Scientist: The target is a bacterial DUF5615 domain-containing protein: MILMWLLDVNLPKGLAKKLNSLGIEADTTADRGWRDLGNGALAEAAYKAGFRAILTRDRLFGESAARALKSYPELAVVILRLPQARENGYLHEFDNRWRESPIVPVPNQIMEWP

The starting design is a nanobody: ELQLVESGGGLVQAGGSLTVSCAASGFTMSNFLMGWSRQAPGKERELVAMINVVGMTEYADTVEGRFTISRDNAKNTLYLQMNSLKPEDTAMYYCVARKLTGGGSGVNYQDYWGQGTQVTVSG

Folding the sequences together gives this model.
Amino acid sequence: MILMWLLDVNLPKGLAKKLNSLGIEADTTADRGWRDLGNGALAEAAYKAGFRAILTRDRLFGESAARALKSYPELAVVILRLPQARENGYLHEFDNRWRESPIVPVPNQIMEWP
Amino acid sequence: ELQLVESGGGLVQAGGSLTVSCAASGFTMSNFLMGWSRQAPGKERELVAMINVVGMTEYADTVEGRFTISRDNAKNTLYLQMNSLKPEDTAMYYCVARKLTGGGSGVNYQDYWGQGTQVTVSG
Repeated sequence: MILMWLLDVNLPKGLAKKLNSLGIEADTTADRGWRDLGNGALAEAAYKAGFRAILTRDRLFGESAARALKSYPELAVVILRLPQARENGYLHEFDNRWRESPIVPVPNQIMEWP
Repeated sequence: ELQLVESGGGLVQAGGSLTVSCAASGFTMSNFLMGWSRQAPGKERELVAMINVVGMTEYADTVEGRFTISRDNAKNTLYLQMNSLKPEDTAMYYCVARKLTGGGSGVNYQDYWGQGTQVTVSG
């Protein structure tokens, strides 16, 4: 029984640790060895490994994932729309926006946050 | 001190419904991954439901569609609504709070358990 979130490769490495400190189990595509998977294969691997949300900053990944969600309707995709920044600044802004309104992934949907 | 106190267990007929509760003190429940586990006599403990800090839920196959986990953050209380109960659901039901303690290249956690509340399904 797993409620893990998967971080796409384009997110800062420290975001997984940040999410864990907020009480969310999170892992990265890099740590799973999935860096080279295409979007459909990534979604399938994530679902089978027990992930229920995929976080990305890549809008094109989010849009192309729609077909994969038809096969795996329990997955959610969240596109992070935070300003570009060095990792520390990015994580600081993530914290601020989380306090205002945390990410609530919705199964079978692609959403933007904040 | 982190404490979890379950209540609401009892005897219920097969096909019936029951809600068990878990009152938390010494911490803010909404910051934890919360769950219900059960242990029947002679069986291993099994996680039956979990709810994360943003409200996503997951259930064991044996209870999906019949059990509902929920949380009232204002009361710092976790609930398990059990419908269509079967004799196989007879068990001690435990509240668990999971604190994530790792970061970076792996997730570690520490679980805190309540003392349990007995649910007995007859018939």

How does it sit on the target?

Colleague: Mostly through CDR2, with each chain numbered sequentially rather than by an antibody scheme. The binder's V53 lies against target G23 and I24, V54 against target W5, I24 and W98, and M56 against target W5, R52 and P105. Binder M50, N52 and E58 cover the target's N-terminus, and E58 forms a salt bridge with target R52. From CDR3, L100 and V107 reach target E25. All the structures and outcomes here are computed predictions, not measurements.

Scientist: What does N to Y at position 52 of the binder do?

Colleague: It gives a large predicted loss. Asparagine rests on target L3, while the tyrosine variant has no reliable pose. The ring may be too big for the space.

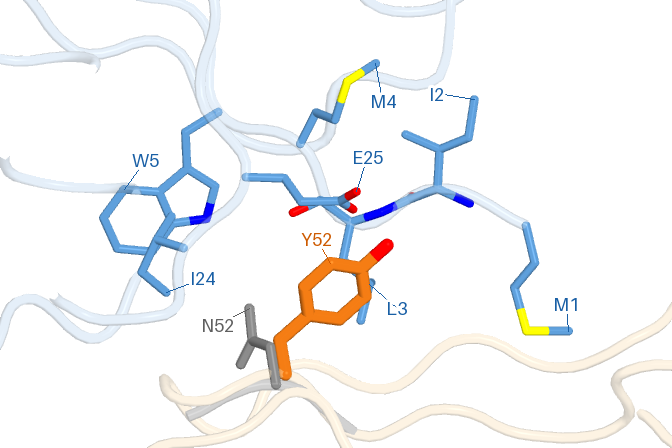
N to Y at position 52, overlaid on the earlier pose, with the old side chain gray, the new one orange, and target residues including L3, W5 and I24 blue. Only one of the repeated predictions is pictured each time, with dashes for its possible hydrogen bonds; the text counts only contacts that most of the models share.

Scientist: And G to N at position 102?

Colleague: The prediction is about level. Either residue only grazes target N20 from CDR3. The starting design remains the template, the design on which each step builds.

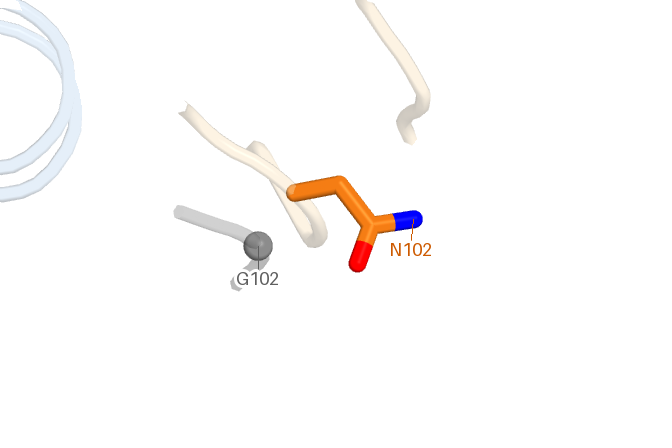
G to N at position 102, with no target residue near enough to draw.

Scientist: What about N to F at position 52 with Y to R at position 59?

Colleague: Together they bring a large predicted loss. N52 meets target L3 and Y59 brushes target M1, but the variant cannot be placed with confidence. Another ring at 52 is a plausible cause, though this step doesn't separate the mutations.

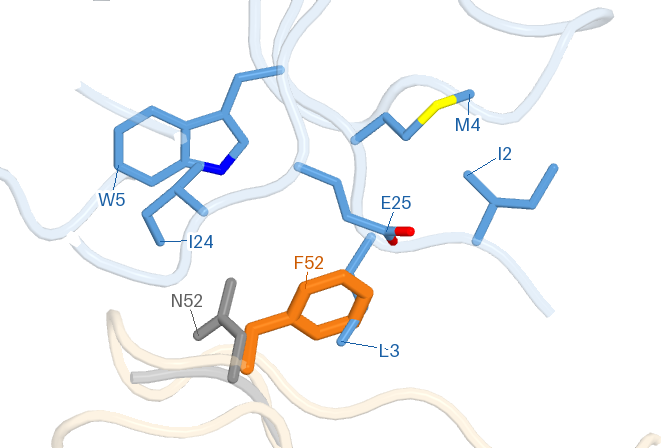
N to F at position 52, overlaid on the earlier pose near target L3, W5 and I24.

Scientist: How does V to F at position 54 fare?

Colleague: The predicted loss is large. Valine fits among the target's hydrophobic W5, I24 and W98. Phenylalanine is hydrophobic too, yet yields no dependable pose, which suggests a size limit.

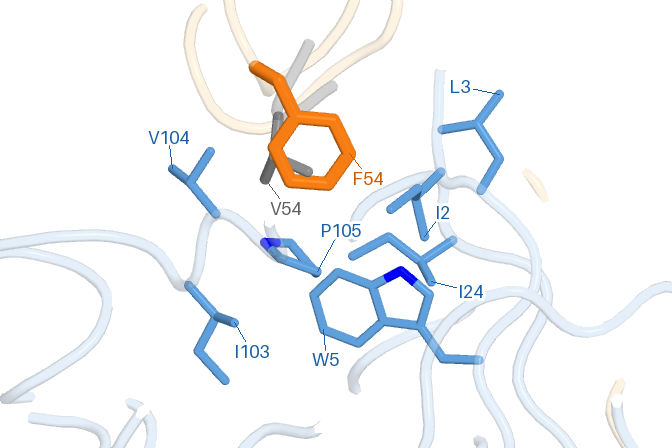
V to F at position 54, with target W5, I24 and P105.

Scientist: And N to P at position 52?

Colleague: That is a large predicted loss as well, with no trustworthy pose replacing the fit against target L3. Proline is compact, but it restricts the backbone and lacks an amide hydrogen, so it may distort CDR2.

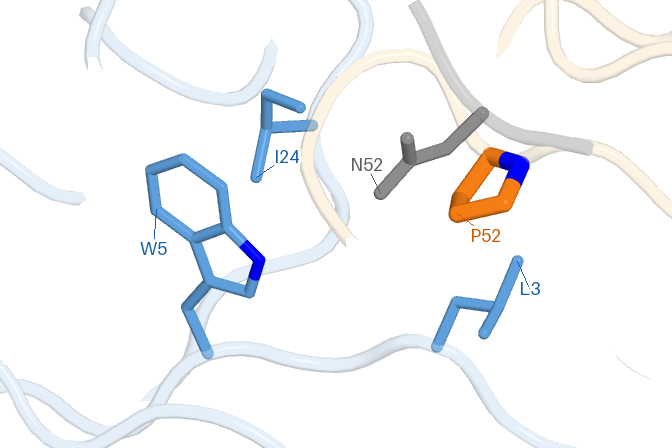
N to P at position 52, overlaid on the earlier pose beside target L3, W5 and I24.

Scientist: What about M to Q at position 56 with T to A at position 57?

Colleague: The pair produces a large predicted gain and enters the template. Methionine lay against target W5, R52 and P105; glutamine keeps the P105 contact and hydrogen-bonds to W5. Threonine only skimmed target L3, whereas alanine's backbone hydrogen-bonds to target R52. Binder M50 also picks up target L3. Polar partners seem to suit this edge of the hydrophobic patch, but neither mutation can take the credit alone.

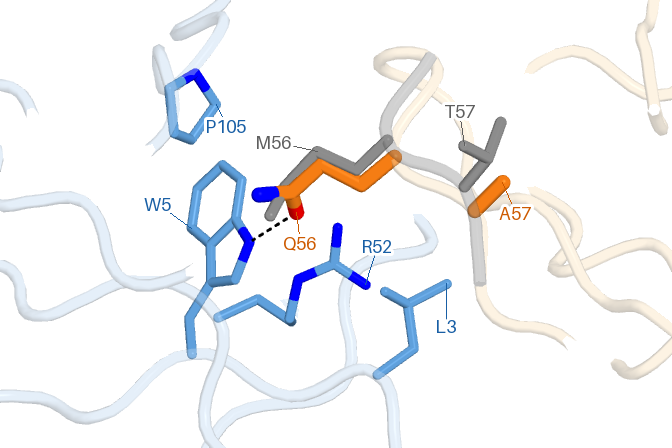
M to Q at position 56 and T to A at position 57, with target L3, W5, R52 and P105.

Scientist: What happens with G to A at position 102?

Colleague: A predicted loss. In this template, glycine's backbone hydrogen-bonds to target N20, and alanine keeps no stable contact. Binder Y109 gains a hydrogen bond to target E25, apparently without compensating.

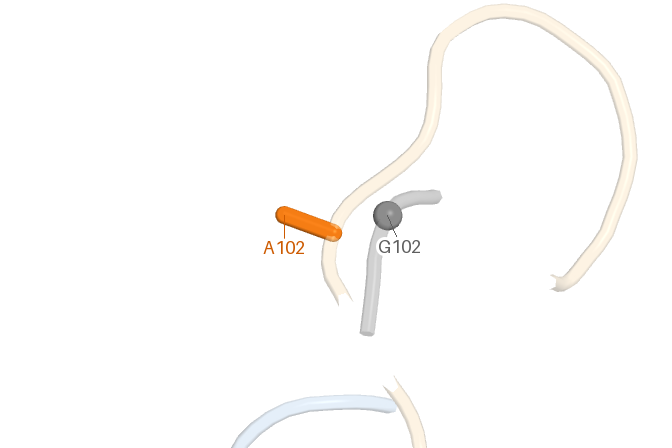
G to A at position 102, with no target residue within drawing range.

Scientist: And G to V at position 104?

Colleague: It also comes out as a predicted loss. Both residues make only glancing contacts around target A16, D27 and D31, and binder M50 loses target L3. CDR3 may need glycine's flexibility here, though the contacts don't settle it.

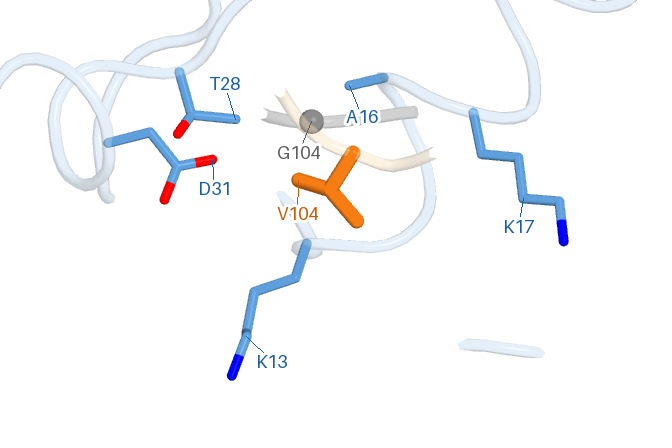
G to V at position 104, with target K13, A16, K17, T28 and D31.

Scientist: How about L to I at position 33 with V to K at position 107?

Colleague: Little changes in the predicted outcome. Position 33 in CDR1 stays at the fringe near target E25, while lysine gives up valine's faint contacts with target N20 and E25. Binder M50 loses target L3 here too, so that contact seems dispensable.

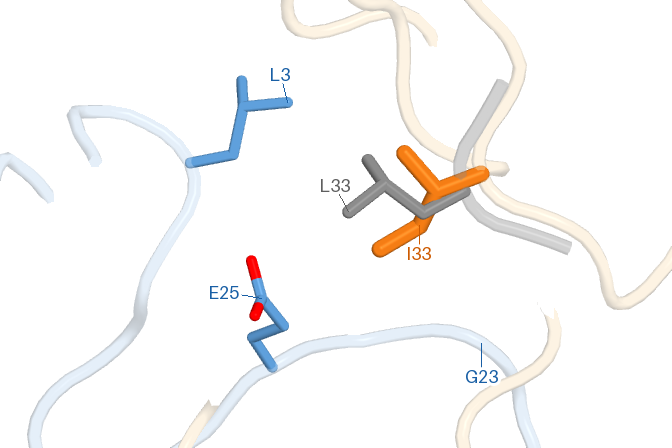
L to I at position 33, with target L3, G23 and E25.

Scientist: What does N to D at position 52 do?

Colleague: It causes a large predicted loss. The template's asparagine sits against target L3 and I24, and aspartate leaves the pose uncertain. They are nearly the same size, so charge beside hydrophobic residues may be the problem. Taken with the rings and proline, this suggests a position sensitive to size, backbone shape and charge.

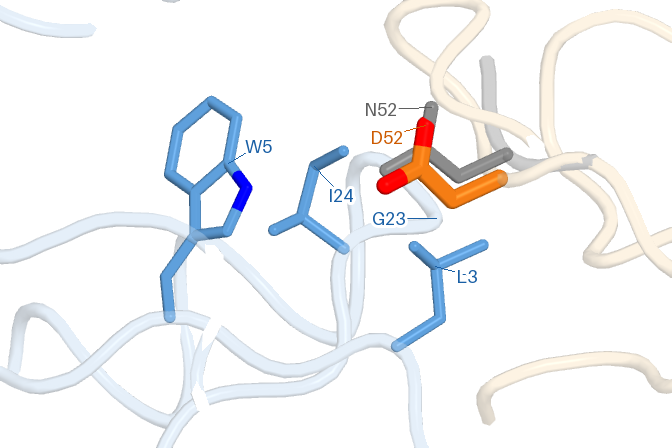
N to D at position 52, overlaid on the earlier pose by target L3, W5, G23 and I24.

Scientist: And E to M at position 58?

Colleague: The result is a predicted loss. Glutamate touches target M1 and forms the salt bridge with target R52. Methionine lies along target M1, I2, L3 and R52, but the added packing apparently cannot replace the charge pair.

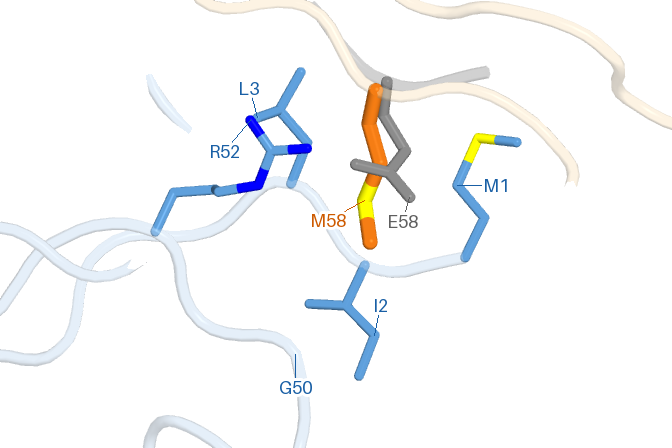
E to M at position 58, with target M1, I2, L3 and R52.

Scientist: What about G to Y at position 103?

Colleague: The prediction is essentially unchanged. Glycine hardly reaches target K17 and N20, while tyrosine settles against the helix at target A16 and K17. Binder Y109 gains target E25, but binder L100 leaves target G23 and I24, so the effects may cancel.

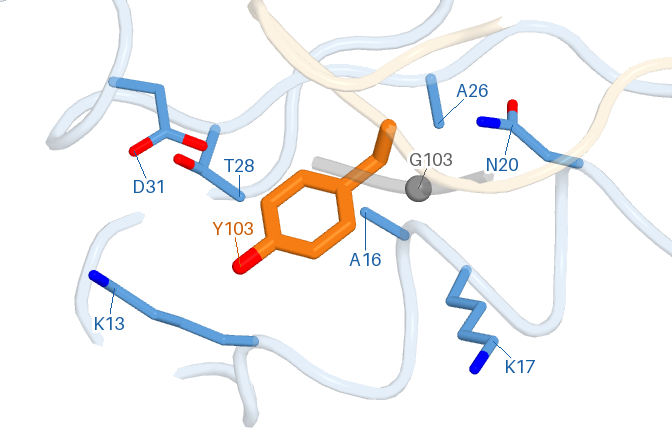
G to Y at position 103, with target A16, K17 and N20.

Scientist: And T to S at position 101?

Colleague: This step is a predicted gain, and serine joins the template. Threonine grazed target N20 and serine has no lasting contact, so the benefit is probably indirect, perhaps through loop shape. Binder Y109 now rests on target E25 and hydrogen-bonds to it, but that also occurs in steps without a gain, so it is not a full explanation.

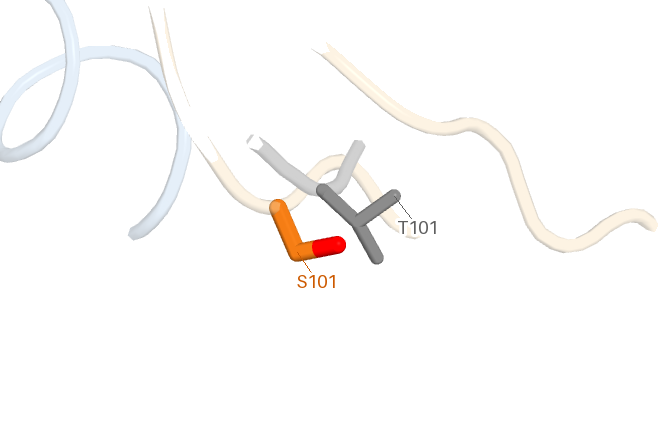
T to S at position 101, with no target residue close enough to show.

Scientist: What comes of V to A at position 53 with Q to E at position 56?

Colleague: A large predicted loss. Valine contacts target G23 and I24, and glutamine hydrogen-bonds to target W5, but the variant has no convincing pose. Lost packing or a new charge near target W5 and P105 could be responsible; this step alone can't say which.

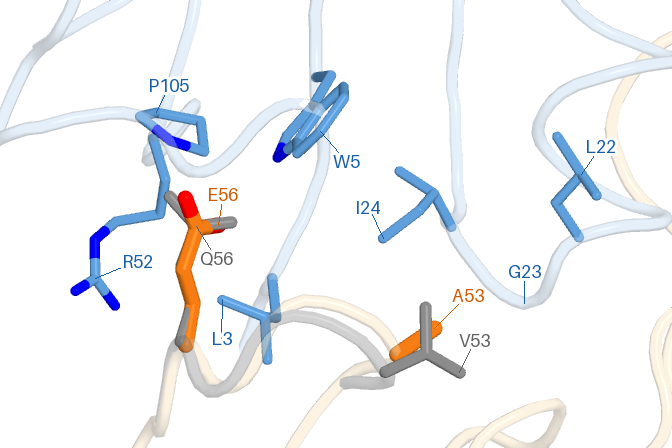
V to A at position 53 and Q to E at position 56, overlaid on the earlier pose with target W5, G23, I24 and P105.

Scientist: And V to N at position 53 with A to E at position 57?

Colleague: Here too the predicted loss is large. Asparagine trades valine's packing for a hydrogen bond to the backbone of target L22. Glutamate only brushes target L3, and alanine's backbone bond to target R52 is gone. Either change could matter.

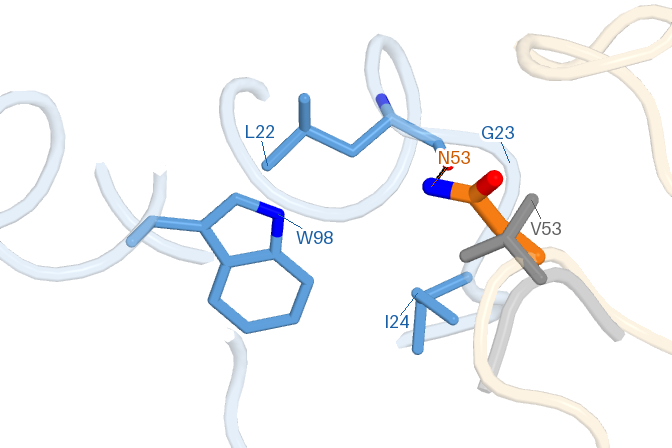
V to N at position 53, with target L22, G23, I24 and W98.

Scientist: How does N to K at position 31 fare?

Colleague: It leads to a predicted loss. This CDR1 asparagine leans on target L22, whereas lysine scarcely reaches target G23. The longer, charged side chain seems a poorer fit at the end of that helix.

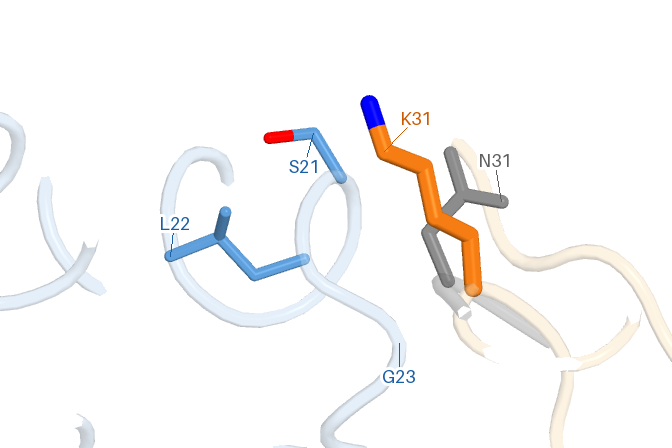
N to K at position 31, with target S21, L22 and G23.

Scientist: What about V to Y at position 54 with Y to R at position 109?

Colleague: They give a large predicted loss. V54 sits among target W5, I24 and W98, and Y109 bonds to target E25; with both replaced, no reliable pose emerges. That fits a size limit at 54, though arginine may contribute.

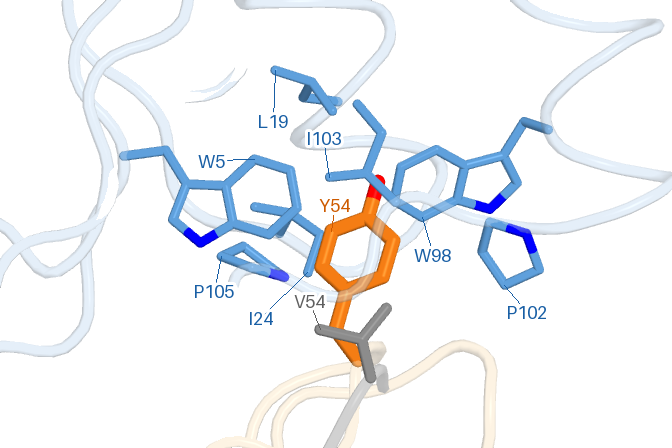
V to Y at position 54, overlaid on the earlier pose among target W5, I24 and W98.

Scientist: And V to A at position 53 by itself?

Colleague: It brings a predicted gain and is carried forward. Alanine gives up target I24, stays against target G23 and adds a backbone-to-backbone hydrogen bond with it. Binder N31 gains such a bond to G23 too, so the smaller side chain probably lets the backbones approach. This also points to glutamate at 56 as the trouble in the earlier pair.

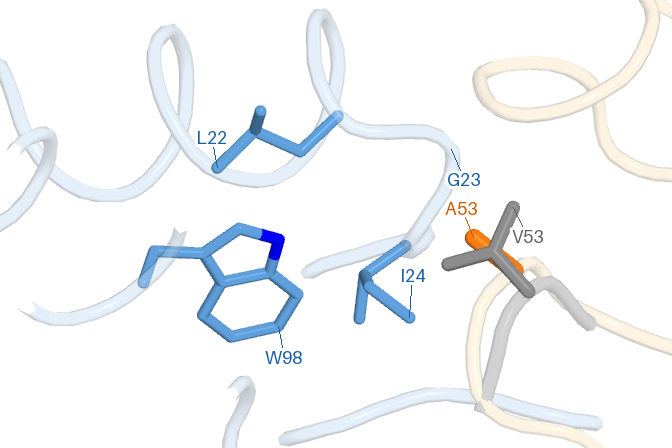
V to A at position 53, with target L22, G23, I24 and W98.

Scientist: Which design ranks best overall?

Colleague: The one combining A53, Q56, A57 and S101, with a large predicted gain over the start and a confidently modelled interface: ELQLVESGGGLVQAGGSLTVSCAASGFTMSNFLMGWSRQAPGKERELVAMINAVGQAEYADTVEGRFTISRDNAKNTLYLQMNSLKPEDTAMYYCVARKLSGGGSGVNYQDYWGQGTQVTVSG

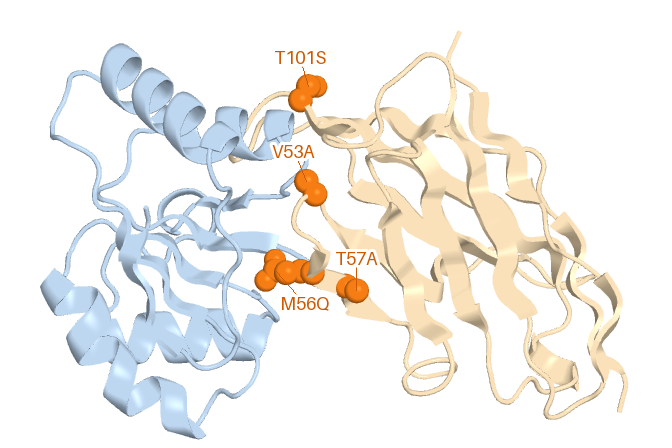
The whole final complex, with the target pale blue, the binder pale orange and side chains that differ from the start as orange spheres.

Scientist: So what does this target want from a binder?

Colleague: The predictions favor a closely fitting CDR2. That means asparagine at 52 against target L3 and I24, a small residue at 53 beside target G23, and a compact hydrophobic valine at 54 among target W5, I24 and W98. They favor neutral glutamine at 56 paired with alanine at 57, hydrogen-bonding to target W5 and R52, and an acidic residue at 58 for the salt bridge. Around that core, they favor binder N31 on target L22, binder Y109 on target E25, serine at 101 and glycines at 102 and 104.

They disfavor rings at 52 or 54, proline or aspartate at 52, lysine at 31, losing the charge at 58 and, probably, adding a negative one at 56. Throughout, a close fit with well-placed polar bonds appears to matter more than extra bulk.